# Designing a nanobody against RecX

The target is the regulatory protein RecX from Enterobacterales.

Target sequence: MNKPLRYAMNVLSVRDYSEVEIRRKCAAYLYKSEGTESEADEAIAQATAEDVEAAIAYCKEHGWLDDARYARRYISSRSRKGYGVQRIRMELSQKGIDKTTLTTALNESDIDWCILAKSVVERKFGHPLSDEWKDKVKHQRYLLYRGFFHEEIQSIYTNFSD

Starting nanobody, numbered sequentially along the chain: EVQLVESGGGLVQAGGSLGLSCSASGLTDYSYYAGWYRQAPGKQREFVARISSGKRKSYADTVKGRFTISRDNAKNTVYLQMNSLKPEDTAVYYCSSRDYETPQYWGQGTLVTVSS

Here is the predicted structure of the unmutated complex.
């Protein structure tokens, strides 16, 4: 078992990670062990990169790395914490989840983002929401910060028959 | 460049029906949200109907039960079926679309006139 594979298996035993997150962790782990500036360092760096890619491939083959599963679980977790699609998308993109995987996971979710937006804003500002102009501005700013789309924000003042 | 083109507007008698469509071009994926807004003369643009990529629908109270939104993702087309039309429904109807990025796209509008 190569060194990055053993490391990756230990990390993945704690929780899910994206493929990119594990790749970064493996590279950082081995860089601290192997870093110098000589020609030997370049050969070690090449062999290390090959070992990291082999470890990633092994973890994917055995289902320990699965970006689609990661994205689905991430969306579920962040939505329960009151975050909207814009924020979740940005966070998953930073974790290396590609656009197709993210779009599929969002389309498969059962989350009603309009109902969630209303729940989130009422938790912050109370029920019923004030309809005064200055308070609506505060509601919109807060929901934008939490990552909701304008369409979802507008829905907090309309019917909820989604 | 994303372009939205509405069609199906026209003149209809009160109690009648009319179907609008909105075709999108230039999208790399289908829209996350697509919807219809309307603007009557001298009034602000108001929300009519919205459909998400997951097919969840939402309607303004004034049209609920009379209007139905639907979409065909393969054609990047959004539809608005308007039944039991009233003179108050007279407006320019605008299609809107949003992918997962920030800018909301708008069509040029199609006029619907409901005569009494």
């Amino acid at each position: 078992m190569n060194k990055p594979l053993r490391y990756a298996m230990n990390v993945l035993s704690v929780r899910d990670y994206s493929e990119v997150e594990i790749r970064r962790k493996c590279a950082a782990y081995l860089y601290k062990s192997e870093g110098t500036e000589s020609e030997a360092d370049e050969a070690i760096a090449q062999a290390t990169a090959e070992d990291v890619e082999a470890a990633i491939a092994y973890c994917k083959e055995h289902g320990w790395l699965d970006d689609a599963r990661y994205a689905r679980r991430y969306i579920s977790s962040r939505s329960r914490k009151g975050y909207g699609v814009q924020r979740i998308r940005m966070e998953l993109s930073q974790k290396g989840i590609d656009k197709t995987t993210l779009t599929t996971a969002l389309n498969e979710s059962d989350i009603d983002w309009c109902i969630l937006a209303k729940s989130v804003v009422e938790r912050k500002f109370g029920h019923p929401l004030s309809d005064e102009w200055k308070d609506k501005v505060k509601h919109q700013r807060y929901l934008l910060y939490r990552g909701f789309f304008h369409e979802e924000i507008q829905s907090i003042y309309t019917n909820f028959s989604d | 460049e994303v372009q939205l083109v509405e069609s199906g507007g026209g003149l209809v008698q009160a109690g009648g029906s009319l179907g609008l469509s909105c075709s999108a071009s230039g999208l790399t994926d289908y829209s996350y949200y697509a919807g219809w807004y309307r603007q009557a003369p001298g009034k602000q643009r108001e929300f009519v109907a919205r459909i998400s990529s997951g097919k969840r629908k939402s309607y303004a109270d004034t049209v609920k039960g009379r209007f139905t939104i639907s979409r065909d993702n393969a054609k990047n087309t959004v539809y608005l079926q308007m039944n039991s039309l009233k003179p108050e429904d007279t407006a320019v109807y605008y299609c809107s679309s949003r992918d997962y990025e920030t800018p909301q796209y708008w069509g040029q509008g199609t006029l619907v006139t409901v005569s009494s």

All structures and binding effects described here are computed predictions, not measurements.

## 1. Position 32

The first mutant changes Y to R at position 32, in the nanobody's CDR1, and ranks worse. An aromatic ring gives way to a flexible, positive side chain. Neither sequence is placed reliably on RecX, so contacts cannot explain the loss. The starting design remains the parent sequence.

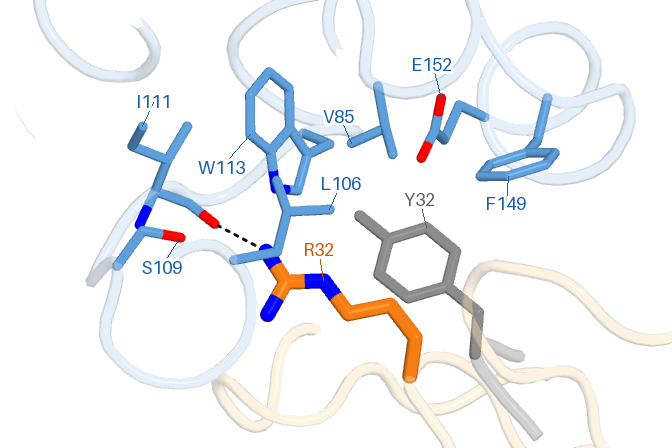
Y to R at position 32, with the old side chain gray, the new one orange and target residues blue, including V85, F149 and E152. Throughout, dashed lines are the polar contacts of just the one model drawn; the discussion ignores those that don't recur across predictions.

## 2. Positions 32 and 33

Combining Y to R at position 32 with Y to T at position 33 is predicted to impair binding. CDR1 loses two neighboring rings, but the binding geometry is uncertain with or without them. Neither mutation is kept.

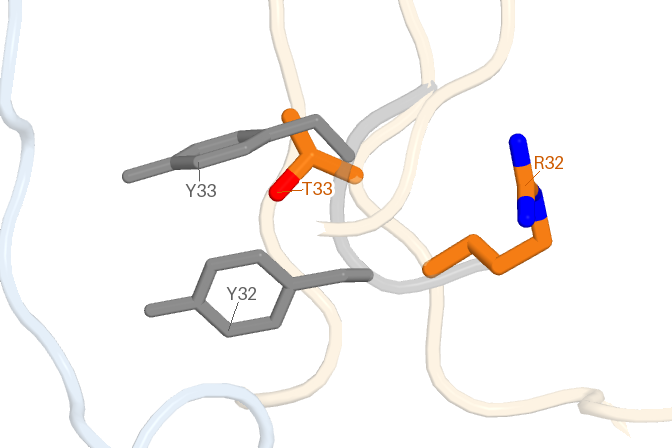
Y to R at position 32 and Y to T at position 33, with the old binder laid onto the new pose and no target residue near enough to draw.

## 3. Position 59

With Y to Q at position 59, in CDR2, predicted binding is essentially unchanged. Glutamine is polar and lacks the ring, but with no dependable model of either complex, this says little about its surroundings. The parent sequence stands.

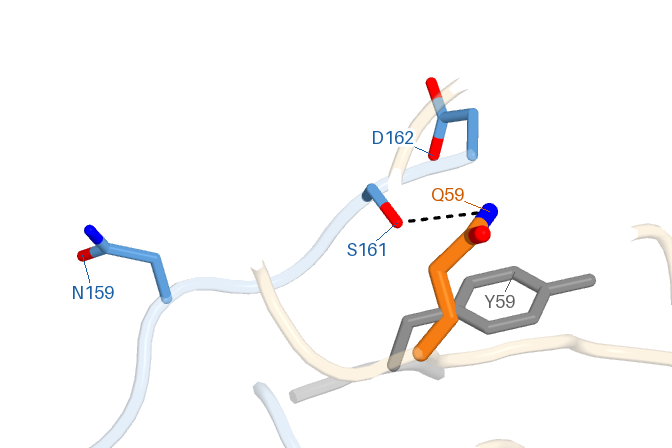
Y to Q at position 59, beside target N159, S161 and D162.

## 4. Positions 56 and 100

This mutant pairs R to K at position 56, in CDR2, with Y to S at position 100, in CDR3, and ranks worse. The first mutation preserves a positive charge, while the second removes a large ring. The placement is still uncertain and their effects cannot be separated. Both are dropped.

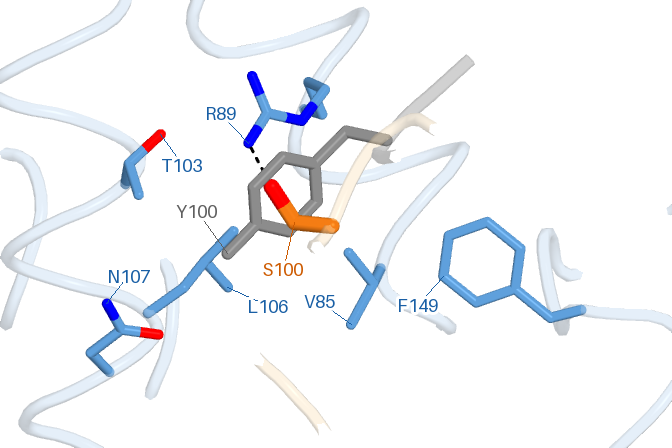
Y to S at position 100, with target V85, R89, T103 and L106.

## 5. Position 98

Changing R to L at position 98, in CDR3, lowers predicted affinity. A charged side chain becomes hydrophobic, but neither model is trustworthy enough to show why that matters. The arginine stays.

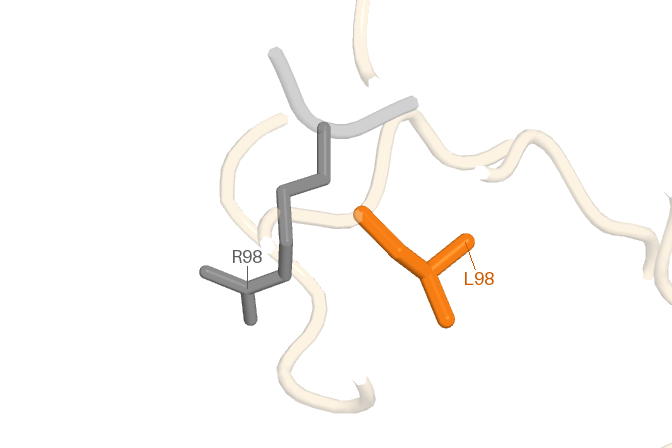
R to L at position 98, with the old binder laid onto the new pose and no target residue near enough to draw.

## 6. Position 54

G to N at position 54, in CDR2, is predicted to improve binding. The nanobody now has a credible placement on RecX, with its N54 just brushing target S109 and I111. Such light contact hardly explains the gain, though replacing a flexible glycine with a polar amide may help settle the loop. This mutant becomes the parent sequence.

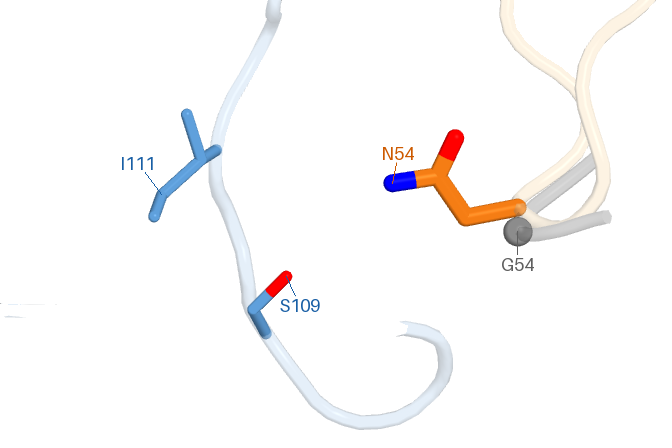
G to N at position 54, next to target S109 and I111.

## 7. Position 33

After Y to F at position 33, in CDR1, predicted binding is greatly reduced. In the parent sequence, the nanobody's Y33 lies against target E151 and E152 and hydrogen-bonds to E152. The mutant can no longer be placed reliably. Phenylalanine lacks only the hydroxyl, which suggests that this acidic patch needs a hydrogen-bond donor. Tyrosine is retained.

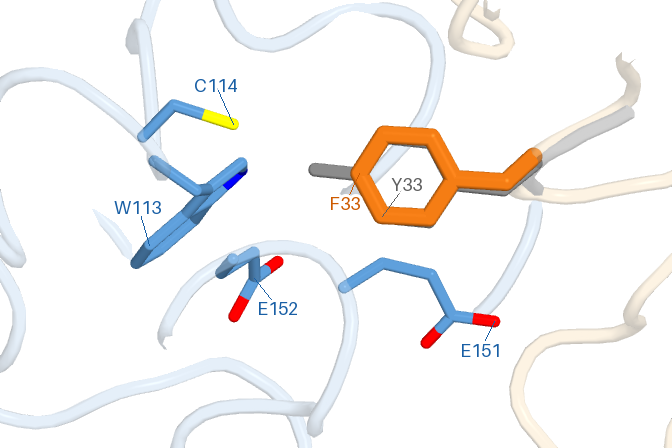
Y to F at position 33, with target W113, C114, E151 and E152.

## 8. Position 56

R to K at position 56, this time alone, ranks far better. The nanobody's R56 forms salt bridges with target D110 and D112 and rests against D112. Lysine lies along both aspartates and keeps the bridge to D110.

Elsewhere, nanobody Y100 gains contact with target R89 and loses it with T103. Nanobody E101 leaves target R89, and nanobody K64 loses a hydrogen bond to the backbone of target N159. The slimmer lysine may let the interface seat better, although the contacts do not clearly account for so large a gain. It joins N54 in the parent sequence.

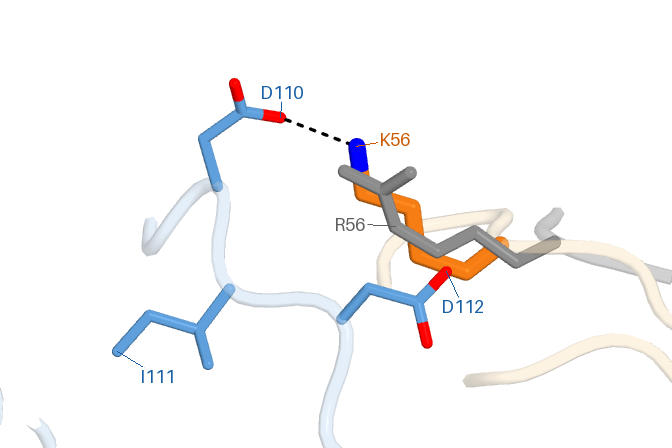
R to K at position 56, beside target D110, I111 and D112.

## 9. Positions 100 and 103

Predicted affinity is higher with two CDR3 mutations, Y to F at position 100 and P to N at position 103. The nanobody's Y100 sits against target V85, R89 and L106 and hydrogen-bonds to N107. Phenylalanine gives up that bond, keeps the other contacts and adds target T103, a reasonable fit for a largely nonpolar surface.

Nanobody position 103 makes no lasting contact before or after, but its neighbor T102 now reaches target Q86 and F149. This mutant alone cannot show which mutation helps. Both enter the parent sequence.

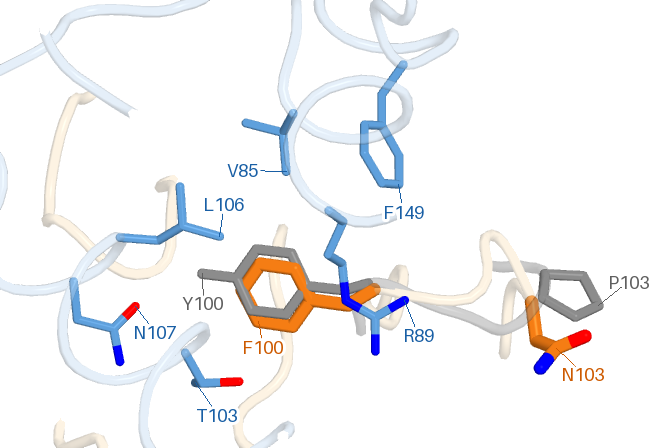
Y to F at position 100 and P to N at position 103, with target V85, R89, T103, L106, N107 and F149.

## 10. Position 32

Y to R at position 32, applied to the current parent sequence, ranks far worse. The nanobody's Y32 nestles against target V85, F149 and E152 and donates a hydrogen bond to E152. With arginine, the complex loses its well-defined arrangement. Tyrosine probably suits this mixed site by offering a ring to the hydrophobic residues and a hydroxyl to the acid. It stays.

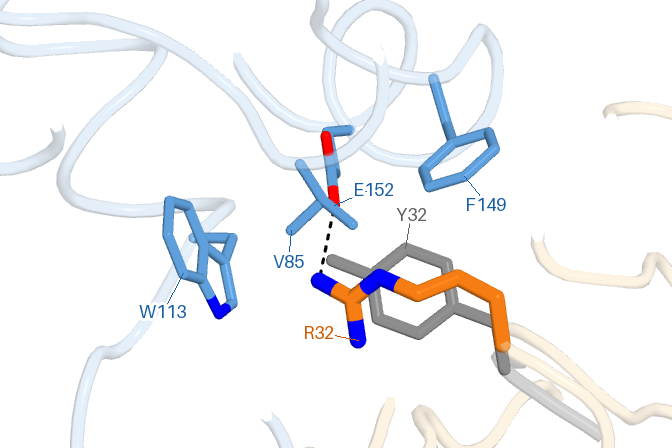
Y to R at position 32, among target V85, W113, F149 and E152.

## 11. Position 58

S to D at position 58, in CDR2, leaves predicted binding about the same. The serine only grazes target C114 and F160, and the aspartate is similarly loose against target S155 and N159. This position seems peripheral enough to tolerate a negative charge. The mutation is not carried forward.

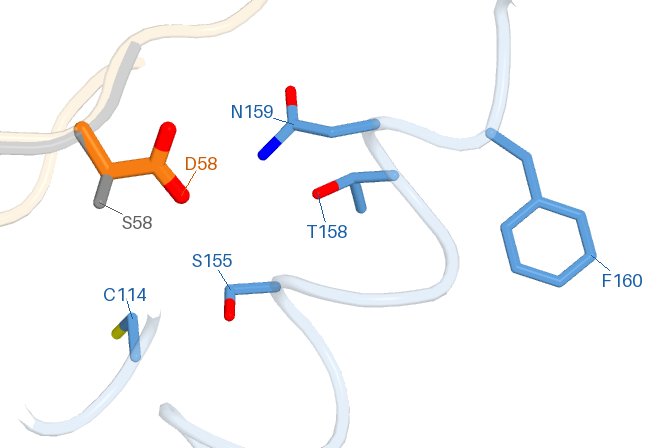
S to D at position 58, near target C114, S155, N159 and F160.

## 12. Position 53

Mutating S to R at position 53, in CDR2, is predicted to impair binding severely. Arginine keeps the serine's hydrogen bond to target N107 and also presses against that residue. However, nanobody N54 loses its contact with target N107, nanobody Y32 its hydrogen bond to target E152, and nanobody D29 its contact with target K99. The bulkier side chain probably displaces its neighbors, so serine remains.

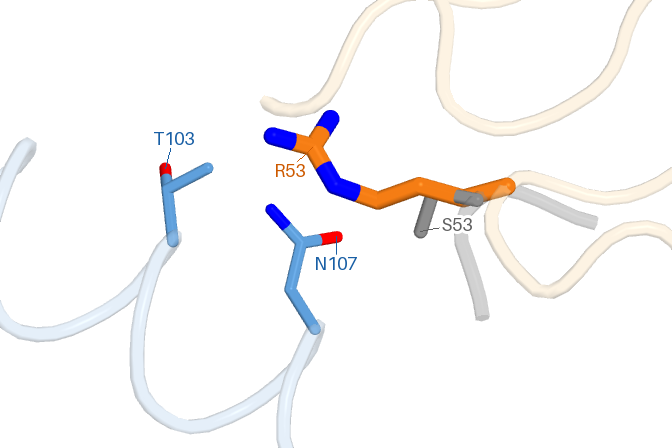
S to R at position 53, with target T103 and N107.

## 13. Positions 32 and 57

Y to R at position 32 together with K to A at position 57, in CDR2, gives much lower predicted affinity. Here the nanobody's R32 does find a place against target V85 and F149, forming a salt bridge with E152. Position 57 has no persistent contact in either form. Nanobody Y33 gains target F149, while nanobody T102 loses target Q86.

Since R32 alone is already damaging, it is the likely cause, and a salt bridge appears to be a poor substitute for the ring. Both mutations are discarded.

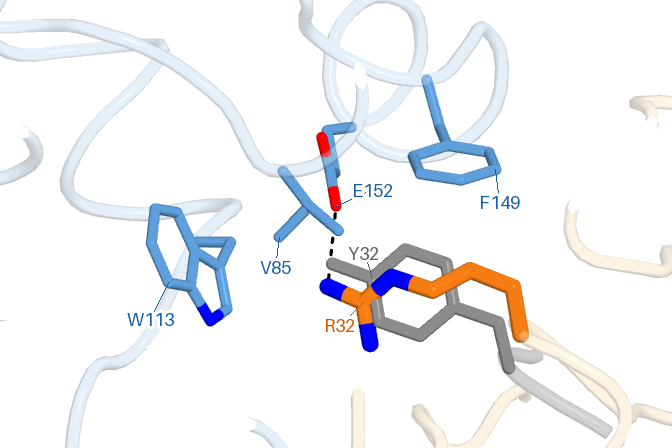
Y to R at position 32, with target V85, W113, F149 and E152.

## 14. Position 57

The mutant with K to N at position 57 ranks about level with the parent sequence. Neither side chain holds on to RecX, which probably explains the tolerance. Nanobody D29 and E101 both lose their interactions with target K99 at no evident cost, suggesting that these are secondary. The parent sequence keeps its lysine.

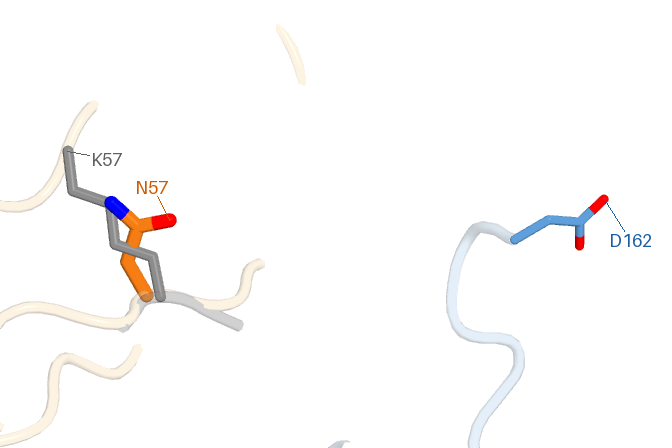
K to N at position 57, with target D162.

## 15. Position 100

Predicted binding is practically unchanged by F to Y at position 100. Tyrosine keeps the contacts with target V85, R89 and T103, loses L106 and adds a backbone hydrogen bond with R89. Nanobody D29 and E101 again let go of target K99.

Either ring apparently serves. This suggests that the gain in mutant 9 owes more to P to N at position 103, perhaps through a change in loop shape. F100 stays.

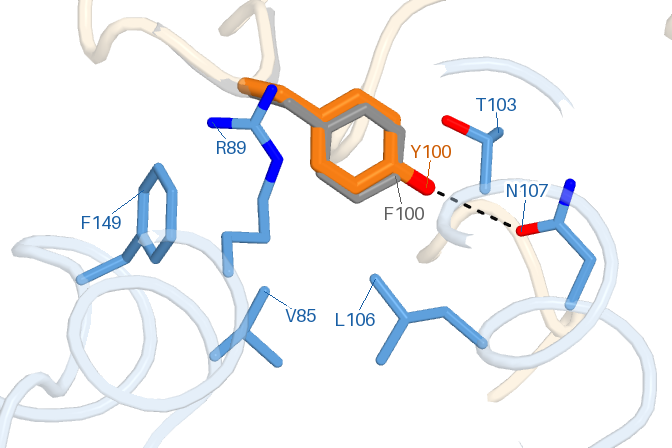
F to Y at position 100, with target V85, R89, T103 and L106.

## 16. Position 100

With F to N at position 100, the mutant ranks far worse. Asparagine reaches only target R89, abandoning V85, T103 and L106. Nanobody Y32 gains a hydrogen bond to target W113 and nanobody Y33 gains contact with target F149, but these do not compensate. A small polar residue probably cannot cover the surface that either ring covers, and the mutation is dropped.

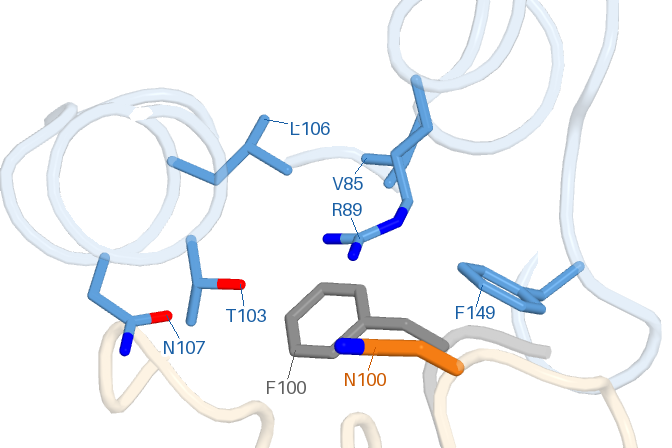
F to N at position 100, with target V85, R89, T103 and L106.

## 17. Positions 32 and 33

Predicted binding is sharply reduced when Y to R at position 32 accompanies Y to F at position 33. In the parent sequence, both tyrosines hydrogen-bond to target E152, with Y32 also against target V85 and F149 and Y33 against target E151. The mutant has no dependable placement, consistent with the harm each mutation does alone. Both tyrosines remain.

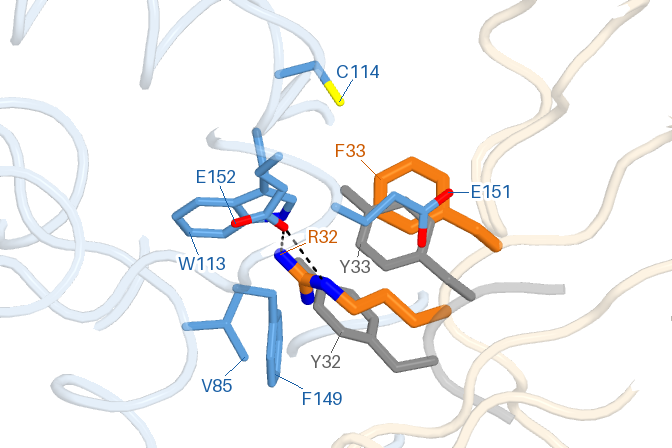
Y to R at position 32 and Y to F at position 33, with target V85, F149, E151 and E152.

## 18. Position 54

N to L at position 54 makes predicted affinity much lower. In the current parent sequence, N54 rests on target N107 and hydrogen-bonds to S109 and to the backbones of S109 and I111. Leucine is similar in size, but its side chain cannot make these bonds, and it touches only target D110.

Nanobody S53 loses its bond to target N107, and nanobody K56 and D29 lose contact with target D110 and K99, respectively. New contacts from nanobody Y32 and Y33 to target W113 and C114 do not make up for this. The amide, absent from both glycine and leucine, probably anchors CDR2, and it is kept.

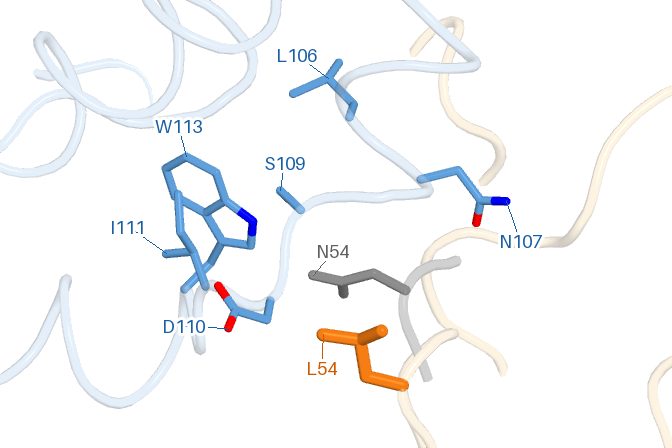
N to L at position 54, with target N107, S109, D110 and I111.

## What RecX asks of a binder

The best design is mutant 9, which ranks far better than the start and has a confidently predicted interface. It carries G to N at position 54, R to K at position 56, Y to F at position 100 and P to N at position 103.

Final sequence: EVQLVESGGGLVQAGGSLGLSCSASGLTDYSYYAGWYRQAPGKQREFVARISSNKKKSYADTVKGRFTISRDNAKNTVYLQMNSLKPEDTAVYYCSSRDFETNQYWGQGTLVTVSS

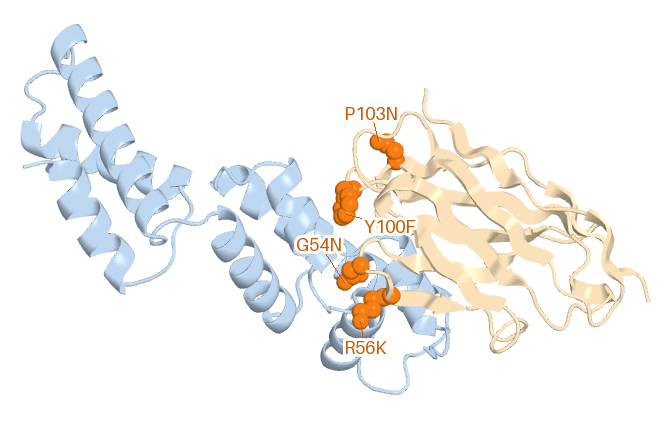
The whole final complex, with the target pale blue, the binder pale orange and the side chains that differ from the start as orange spheres.

In CDR1, the predictions favor tyrosines at positions 32 and 33, both hydrogen-bonding to target E152, with the ring of Y32 against target V85 and F149. In CDR2, they favor a small serine at 53 facing target N107, asparagine at 54 bonding to the target's S109 to I111 loop, and lysine at 56 beside target D110 and D112.

In CDR3, they favor an aromatic ring at 100 over the target's V85, R89 and T103 patch, and probably asparagine over proline at 103. Arginine at 98 forms a salt bridge with target E151 in the final model and seems worth keeping. Nanobody positions 57 and 58 appear tolerant.

The predictions argue against arginine at 32 or 53, removing the hydroxyl at 33, leucine at 54 or 98, and a small polar residue at 100.